# Side-chain swaps in a minibinder against an endonuclease

The endonuclease surface covered by this 65-residue minibinder is a patchwork of helices, strands and loops, where exposed aromatic rings lie among basic and polar side chains. All structures and changes in binding described here come from computation, not experiment.

Target sequence: MQPNEIWKDIQGYEGLYQVSTLGRVRSLDRLIKSRYGNFRKITGKIIKPNKIWSGYLRISLWKQQQVEYKSLHRLVAETFIPNPQNLPCVNHKDEVKSNNSVSNLEWCTWRYNANYGTRNERFSKKKINHPKMSKAVVQCREDGTLISTFESAKEAERQTGINNANIISCCIGRRSFLTAGGYKWRYKNE

Starting binder: QKYNFSDDQLHLIAFAIDQFGDFGFSKKEAEKLLKIIIELIKDDDYEKNFNKIKKVLEEALKERQ

Here is the predicted structure of the unmutated complex.
Amino acid sequence: MQPNEIWKDIQGYEGLYQVSTLGRVRSLDRLIKSRYGNFRKITGKIIKPNKIWSGYLRISLWKQQQVEYKSLHRLVAETFIPNPQNLPCVNHKDEVKSNNSVSNLEWCTWRYNANYGTRNERFSKKKINHPKMSKAVVQCREDGTLISTFESAKEAERQTGINNANIISCCIGRRSFLTAGGYKWRYKNE
Amino acid sequence: QKYNFSDDQLHLIAFAIDQFGDFGFSKKEAEKLLKIIIELIKDDDYEKNFNKIKKVLEEALKERQ
């Protein structure tokens, strides 16, 4: 929980721009050479992001008379959220593309992102054929040694990249799914 | 525009479109990539189609760098 906004330099724009834990970007106070050859102070300000065709927010960063565009949610996550597993996607937990507070963002796999939070992106008919997506699952080695427990097959997919439907198939004992991702899977209470 | 896609194929197309926006592709780039994806996912095999879309996205991101 974060009562205060924290600002950090944007990589490659040190001294020029910062990004905050609330998903804001600011330019910094700086001296520039005027057209008459003297220096004058430019006062920093909050930079208003642009909403692009897809609904995501984009920020324009200027350096040496060149512009670079950055996806705001990715900029926040790259700056504030460690990604030791080098996961490719940044997900909005509340599914609101304009809410780029660090608390609303998470690194995830392509698969997790594709299946996140909406039954419309994946029709529920396939999920209805499985007992429960929300049941806790246990990841085991082939010898049965417990490796991890996850709150659900969805959470297991977010962390491992292993398809949650395949994990569920292992848990329910479907004949063709002895393992998923090289691991055995079972529901926690089974 | 009169493709006979399954519900799974349509969801994967929507996923791809969302990813074009997520990574900041222009509308023109997104339309070009979408045409490629539509031709690649004609078979109704969710896992194959997902992996094809992932590969297209990864290659497109590599070219932007």

The binder's helix 1 runs past target Trp53, Tyr56 and Phe123, while helix 3 rests against target Trp110. Each variant is built on and compared with the baseline, the best design so far. Swapped residues always belong to the binder, and the partners they contact belong to the target.

## Phe15Tyr/Asp18Trp

This variant is a far poorer predicted binder. In helix 1, Asp18 hydrogen-bonds to target Tyr56 and forms a salt bridge with Lys97; tryptophan gives up both and leans against Arg119. Tyr15 adds a hydrogen bond to the Trp110 backbone, but binder Asp22 loses its salt bridge to target Arg74. The lost polar pairings are a plausible cause.

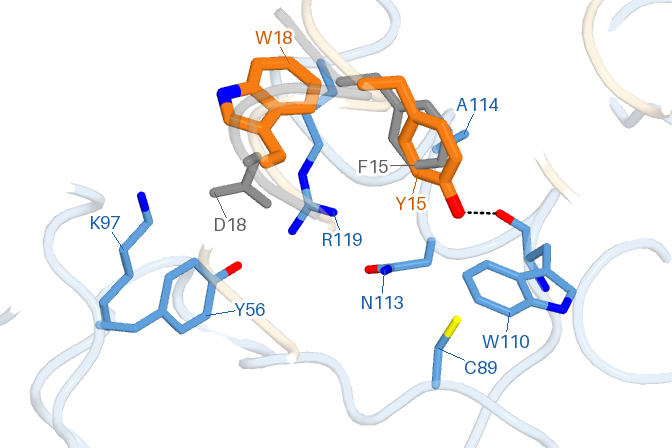
Phe15Tyr/Asp18Trp near target Tyr56, Lys97, Trp110 and Arg119, with old side chains gray, new ones orange and target residues blue. Dashes in these pictures mark polar contacts in a single prediction; the text counts only contacts that most of the models share.

## Phe15Pro/Ile17Glu

Predicted binding is much weaker with this pair. Pro15 trades target Trp110 for Phe123, Glu17 puts a charge against Trp53, and the binder shifts, pulling its Phe20 off that ring. Proline may distort helix 1, and glutamate probably suits an aromatic face less than isoleucine does.

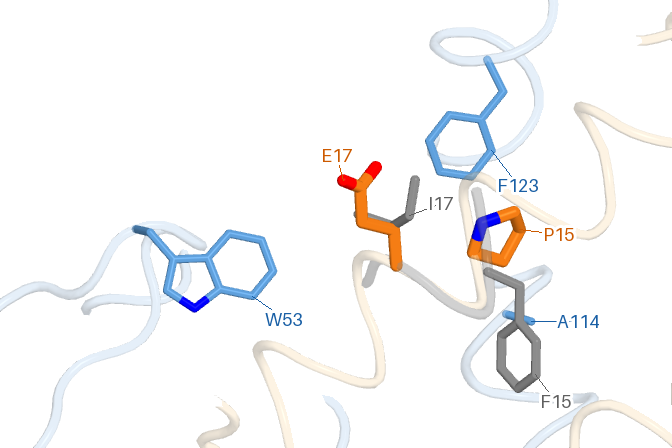
Phe15Pro/Ile17Glu with target Trp53, Ala114 and Phe123, the old binder overlaid on the new pose.

## Asp18Tyr/Phe20Leu

These swaps are predicted to diminish binding sharply. Leu20 still touches target Trp53, and Tyr18 keeps the hydrogen bond to Tyr56. A neutral ring cannot form the Lys97 salt bridge, however, and binder Asp22 again parts from Arg74. Suspicion falls on the missing charge at position 18.

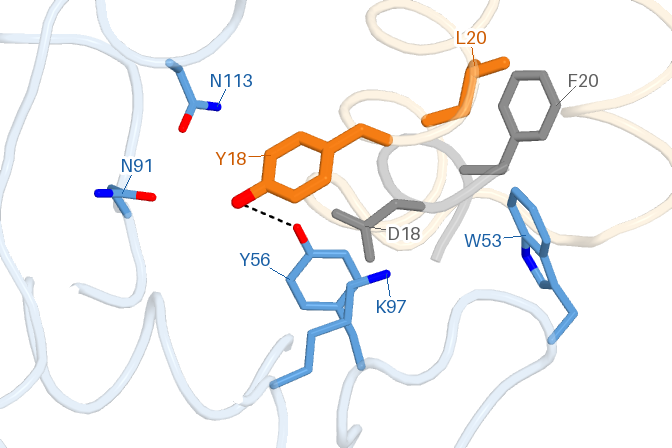
Asp18Tyr/Phe20Leu with target Trp53, Tyr56 and Lys97.

## Lys27Phe/Phe50Leu

This variant is expected to be a far weaker binder. In the baseline, Lys27 of helix 2 lies against target Trp53, and Phe50 of helix 3 spans Trp110, Arg111 and Ala114. Leucine may fill that space poorly, but the variant cannot be placed reliably, so its contacts are unknown.

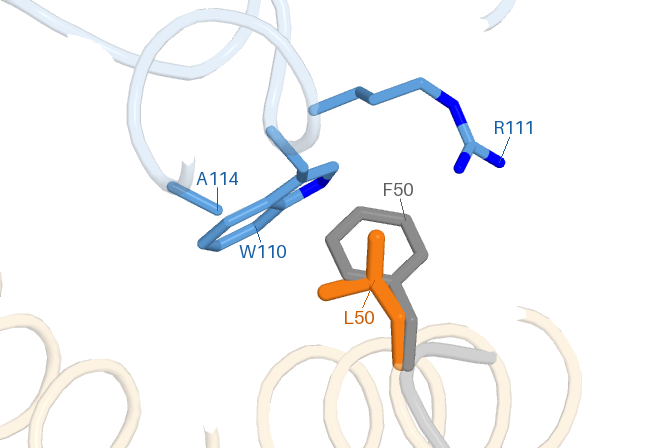
Phe50Leu by target Trp110, Arg111 and Ala114, the variant overlaid on the earlier pose.

## Phe20Leu/Phe23His

Predicted binding is essentially unchanged, and the baseline stays. Although the binder shifts, Leu20 retains target Trp53, while His23 in helix 1 keeps phenylalanine's contacts with Arg74 and Trp110 and adds a hydrogen bond to Arg74. Leucine's acceptance here further implicates Asp18Tyr in the earlier loss.

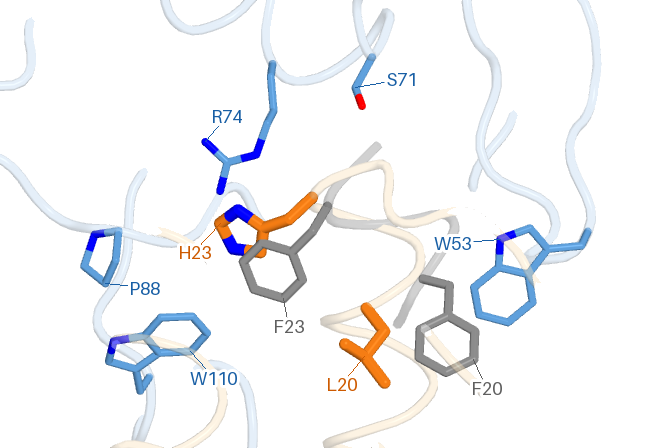
Phe20Leu/Phe23His with target Trp53, Arg74 and Trp110.

## Phe23Ser/Gly24Tyr

By the score, this variant is far inferior, and no dependable binding position emerges. Serine removes the ring that lay against target Arg74 and Trp110. Tyrosine adds bulk to a loop where glycine only grazed Ile52 and Ser71. Either a cavity or crowding could be responsible.

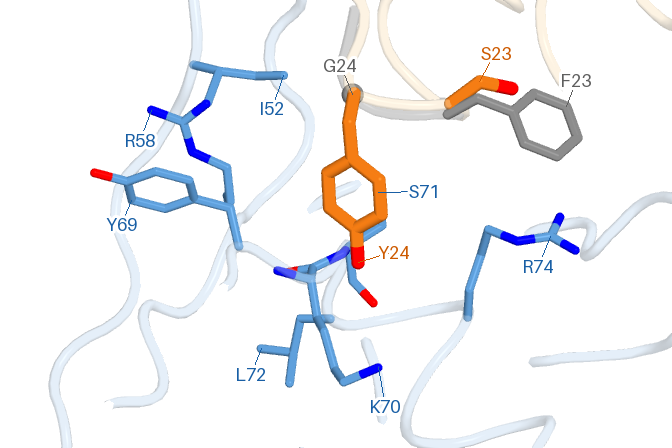
Phe23Ser/Gly24Tyr near target Ile52, Ser71 and Arg74, the variant overlaid on the earlier pose.

## Asp7Ala

This swap leaves predicted binding about level and is not kept. Asp7, early in helix 1, touches target Phe123, whereas alanine has no consistent partner. The contact appears to contribute little.

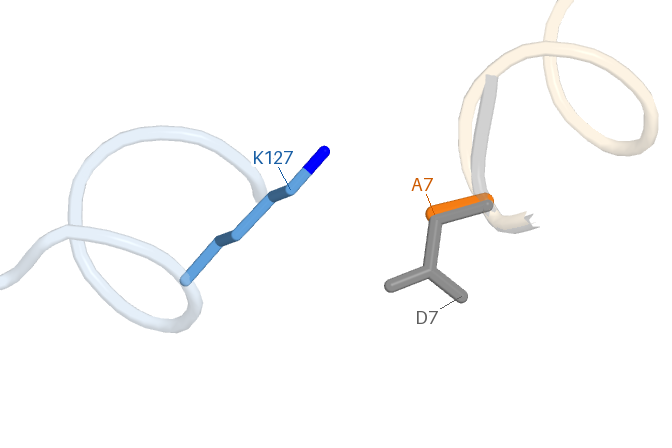
Asp7Ala near target Lys127, the old binder overlaid on the new pose.

## His11Tyr/Leu40Lys

This variant is a better predicted binder and becomes the baseline. His11 of helix 1 touched only target Asn120; tyrosine also reaches Arg119 and Phe123 and hydrogen-bonds to the Ala114 backbone. Position 40 in helix 2 has no lasting target contact with either residue, making Tyr11 the likelier, though unproven, source. The gain comes despite losing the Asp22 bridge to target Arg74 and the Lys27 contact with target Trp53.

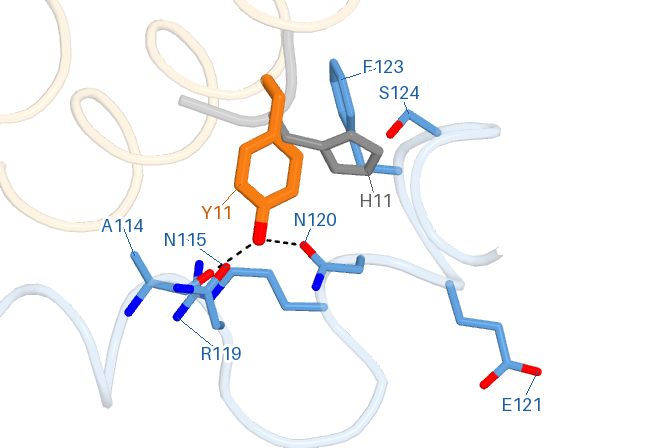
His11Tyr with target Ala114, Arg119, Asn120 and Phe123.

## Asp18Leu

This single swap is predicted to diminish binding greatly. In the new baseline, Asp18 bridges to both target Lys97 and Arg119 while hydrogen-bonding to Tyr56. Leucine merely brushes them, the binder moves, and its Asp22 loses close contact with target His73. This basic pocket seems to need a carboxylate.

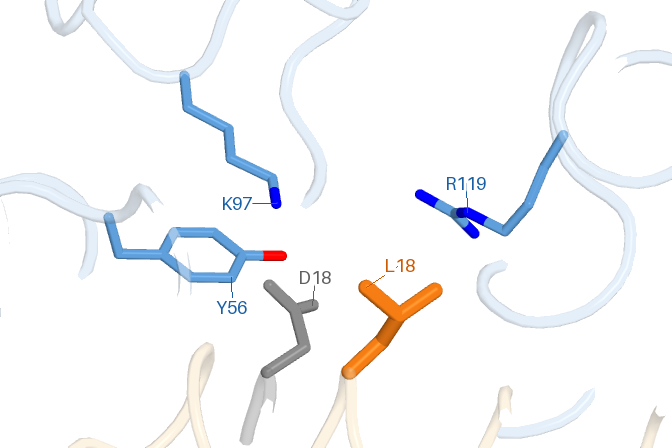
Asp18Leu with target Tyr56, Lys97 and Arg119.

## Phe15Tyr

On its own, this swap makes predicted binding weaker. Phe15 rests against target Asn113 and Ala114. Tyrosine keeps these contacts and adds hydrogen bonds to Asn113 and the Trp110 backbone, and binder Asp22 regains its Arg74 bridge. These additions do not explain the loss; accommodating the hydroxyl may force the accompanying shift of the binder.

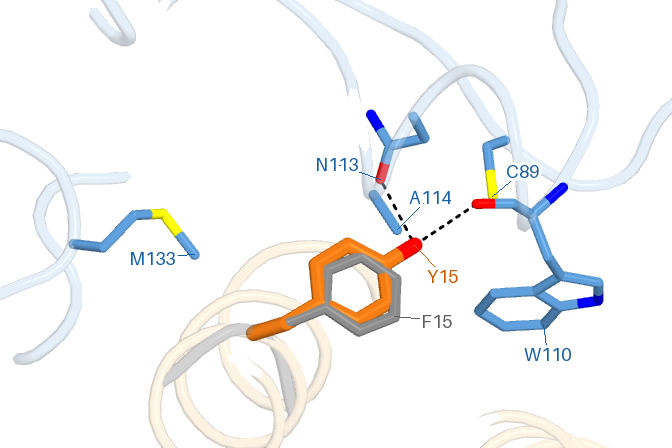
Phe15Tyr with target Trp110, Asn113 and Ala114, the old binder overlaid on the new pose.

## Asp18Glu/Lys54Pro

The pair is inferior by the score. Glu18 preserves the bonds to target Tyr56 and Lys97 but misses Arg119, while Pro54 still touches Trp110. The binder repositions, gaining a hydrogen bond from its Asn51 to target Arg111 but loosening its hold on His73 and Trp110 elsewhere. The longer acid may fit poorly, or proline may disturb helix 3.

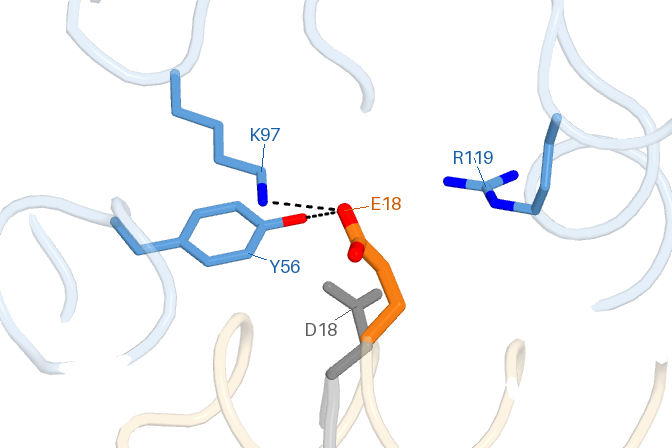
Asp18Glu with target Tyr56, Lys97 and Arg119.

## Lys54Val

This variant is expected to be a stronger binder and takes over as the baseline. Lysine and valine both lie against target Trp110, so no new partner explains the gain. A compact nonpolar side chain probably suits the indole better than a flexible, charged one.

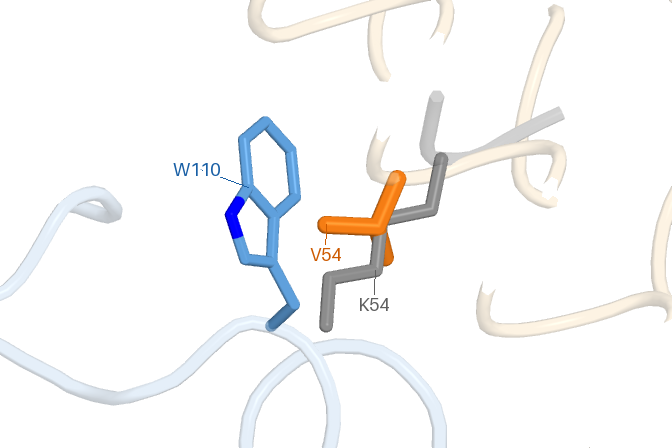
Lys54Val beside target Trp110.

## Asp7Phe/Asp8Arg

These swaps make no clear difference to predicted binding, and neither is retained. Asp7 now forms a salt bridge with target Lys127, which Phe7 exchanges for nonpolar contact with Phe123, Ser124 and Lys127. Neither residue at position 8 engages the target steadily. This end of helix 1 appears permissive.

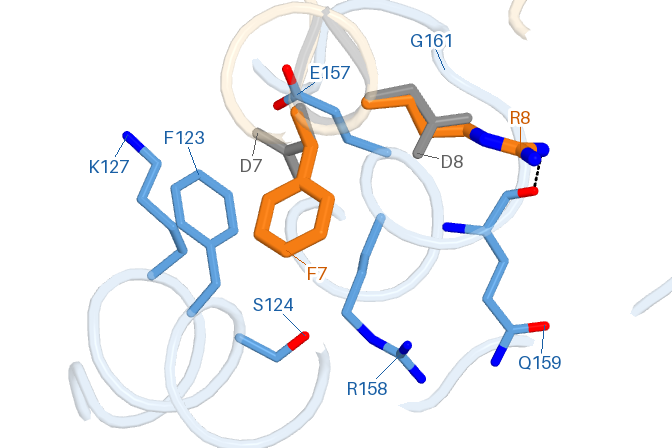
Asp7Phe/Asp8Arg near target Phe123, Ser124 and Lys127, the old binder overlaid on the new pose.

## Ser26Thr

The variant is about equal by the score, so the baseline stands. Ser26, in the loop after helix 1, only skims target Trp53, and threonine makes no stable contact. Little seems to be at stake here.

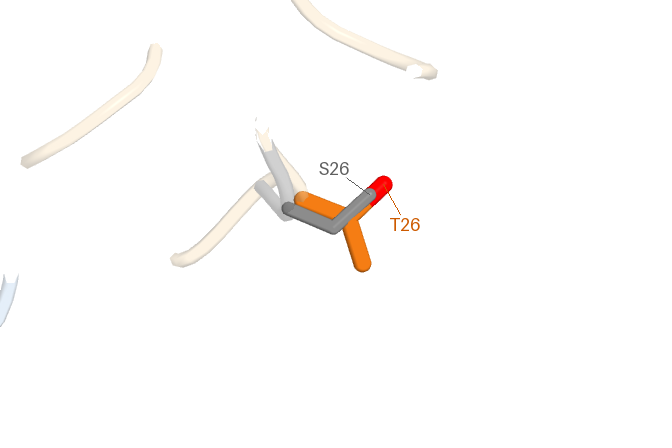
Ser26Thr, with no target residue near enough to be drawn.

## Asp22Ser/Ser26Thr

Together these swaps are predicted to boost binding, and both enter the baseline. Since Ser26Thr alone was neutral, Asp22Ser is the probable cause. Serine keeps the contact with target Tyr56, the backbone hydrogen bond to Ser71 and the hydrogen bond to His73, though it no longer presses against His73. With the Arg74 bridge already gone, a small hydroxyl may do the same job without partly burying a charge.

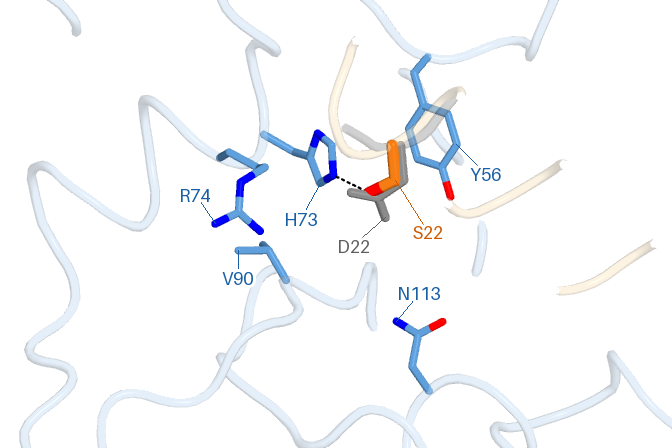
Asp22Ser with target Tyr56, His73 and Arg74.

## Tyr11Trp/Leu61Tyr

This combination is a poorer predicted binder. Trp11 remains against target Arg119 and Phe123 but loses the Ala114 backbone hydrogen bond and the contacts with Asn120 and Arg175. In helix 3, Tyr61 abandons leucine's contact with Trp110 and scarcely reaches Arg74. Either loss could matter.

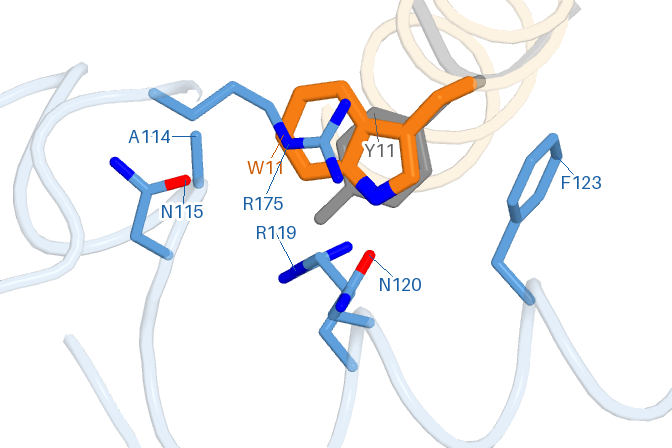
Tyr11Trp with target Ala114, Arg119, Asn120, Phe123 and Arg175.

## Tyr11Phe/Val54Glu

Predicted binding is weaker with these swaps. Lacking the hydroxyl, Phe11 cannot hydrogen-bond to the target's Ala114 backbone, and it also leaves Asn120 and Arg175. Glu54 touches Trp110 but returns a charge to that ring. Both changes are plausible costs, and their shares are unresolved.

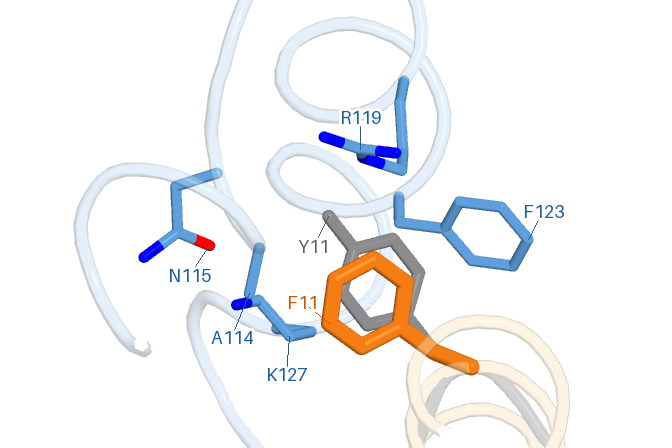
Tyr11Phe with target Ala114, Arg119 and Phe123, the old binder overlaid on the new pose.

## The resulting design

The best design carries His11Tyr/Asp22Ser/Ser26Thr/Leu40Lys/Lys54Val. It is a far better predicted binder than the starting design, and its interface is modelled with confidence.

Final binder: QKYNFSDDQLYLIAFAIDQFGSFGFTKKEAEKLLKIIIEKIKDDDYEKNFNKIVKVLEEALKERQ

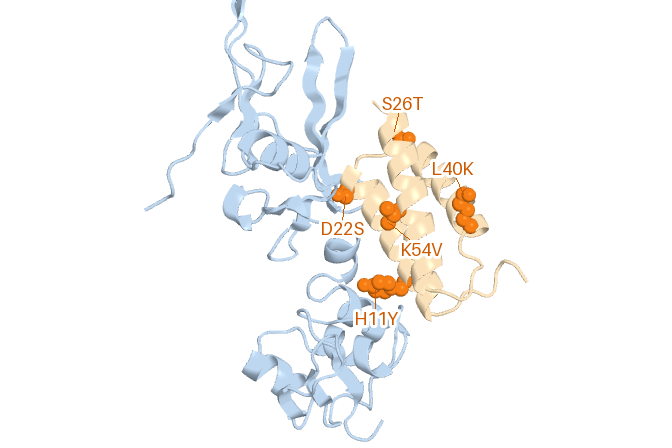
The final complex, with the target pale blue, the binder pale orange and side chains that differ from the start as orange spheres.

## What the target wants

Along binder helix 1, the predictions favor aspartate at 18, where a short acid reaches target Tyr56, Lys97 and Arg119 together. They also favor tyrosine at 11, its hydroxyl able to meet the Ala114 backbone, phenylalanine at 15 against Ala114, and a small, neutral serine at 22 beside His73. Nonpolar residues at 17 and 20 cover target Trp53, and a ring at 23 lies against Arg74 and Trp110.

On helix 3, the favored arrangement surrounds target Trp110 with binder Phe50, Val54, Leu57 and Leu61, while Glu58 hydrogen-bonds to it and Glu47 pairs with target Arg111. Of these, only valine at 54 is tested alone. Binder positions 7, 8 and 26 appear tolerant.

The predictions argue against removing the charge at 18 or adding a hydroxyl at 15. Less certainly, because the swaps come in pairs, they discourage helical prolines, charge at 17 or 54, shrinking 23 to serine or 50 to leucine, and bulky rings at 24, 27 or 61. Extra hydrogen bonds and salt bridges do not in themselves ensure stronger predicted binding.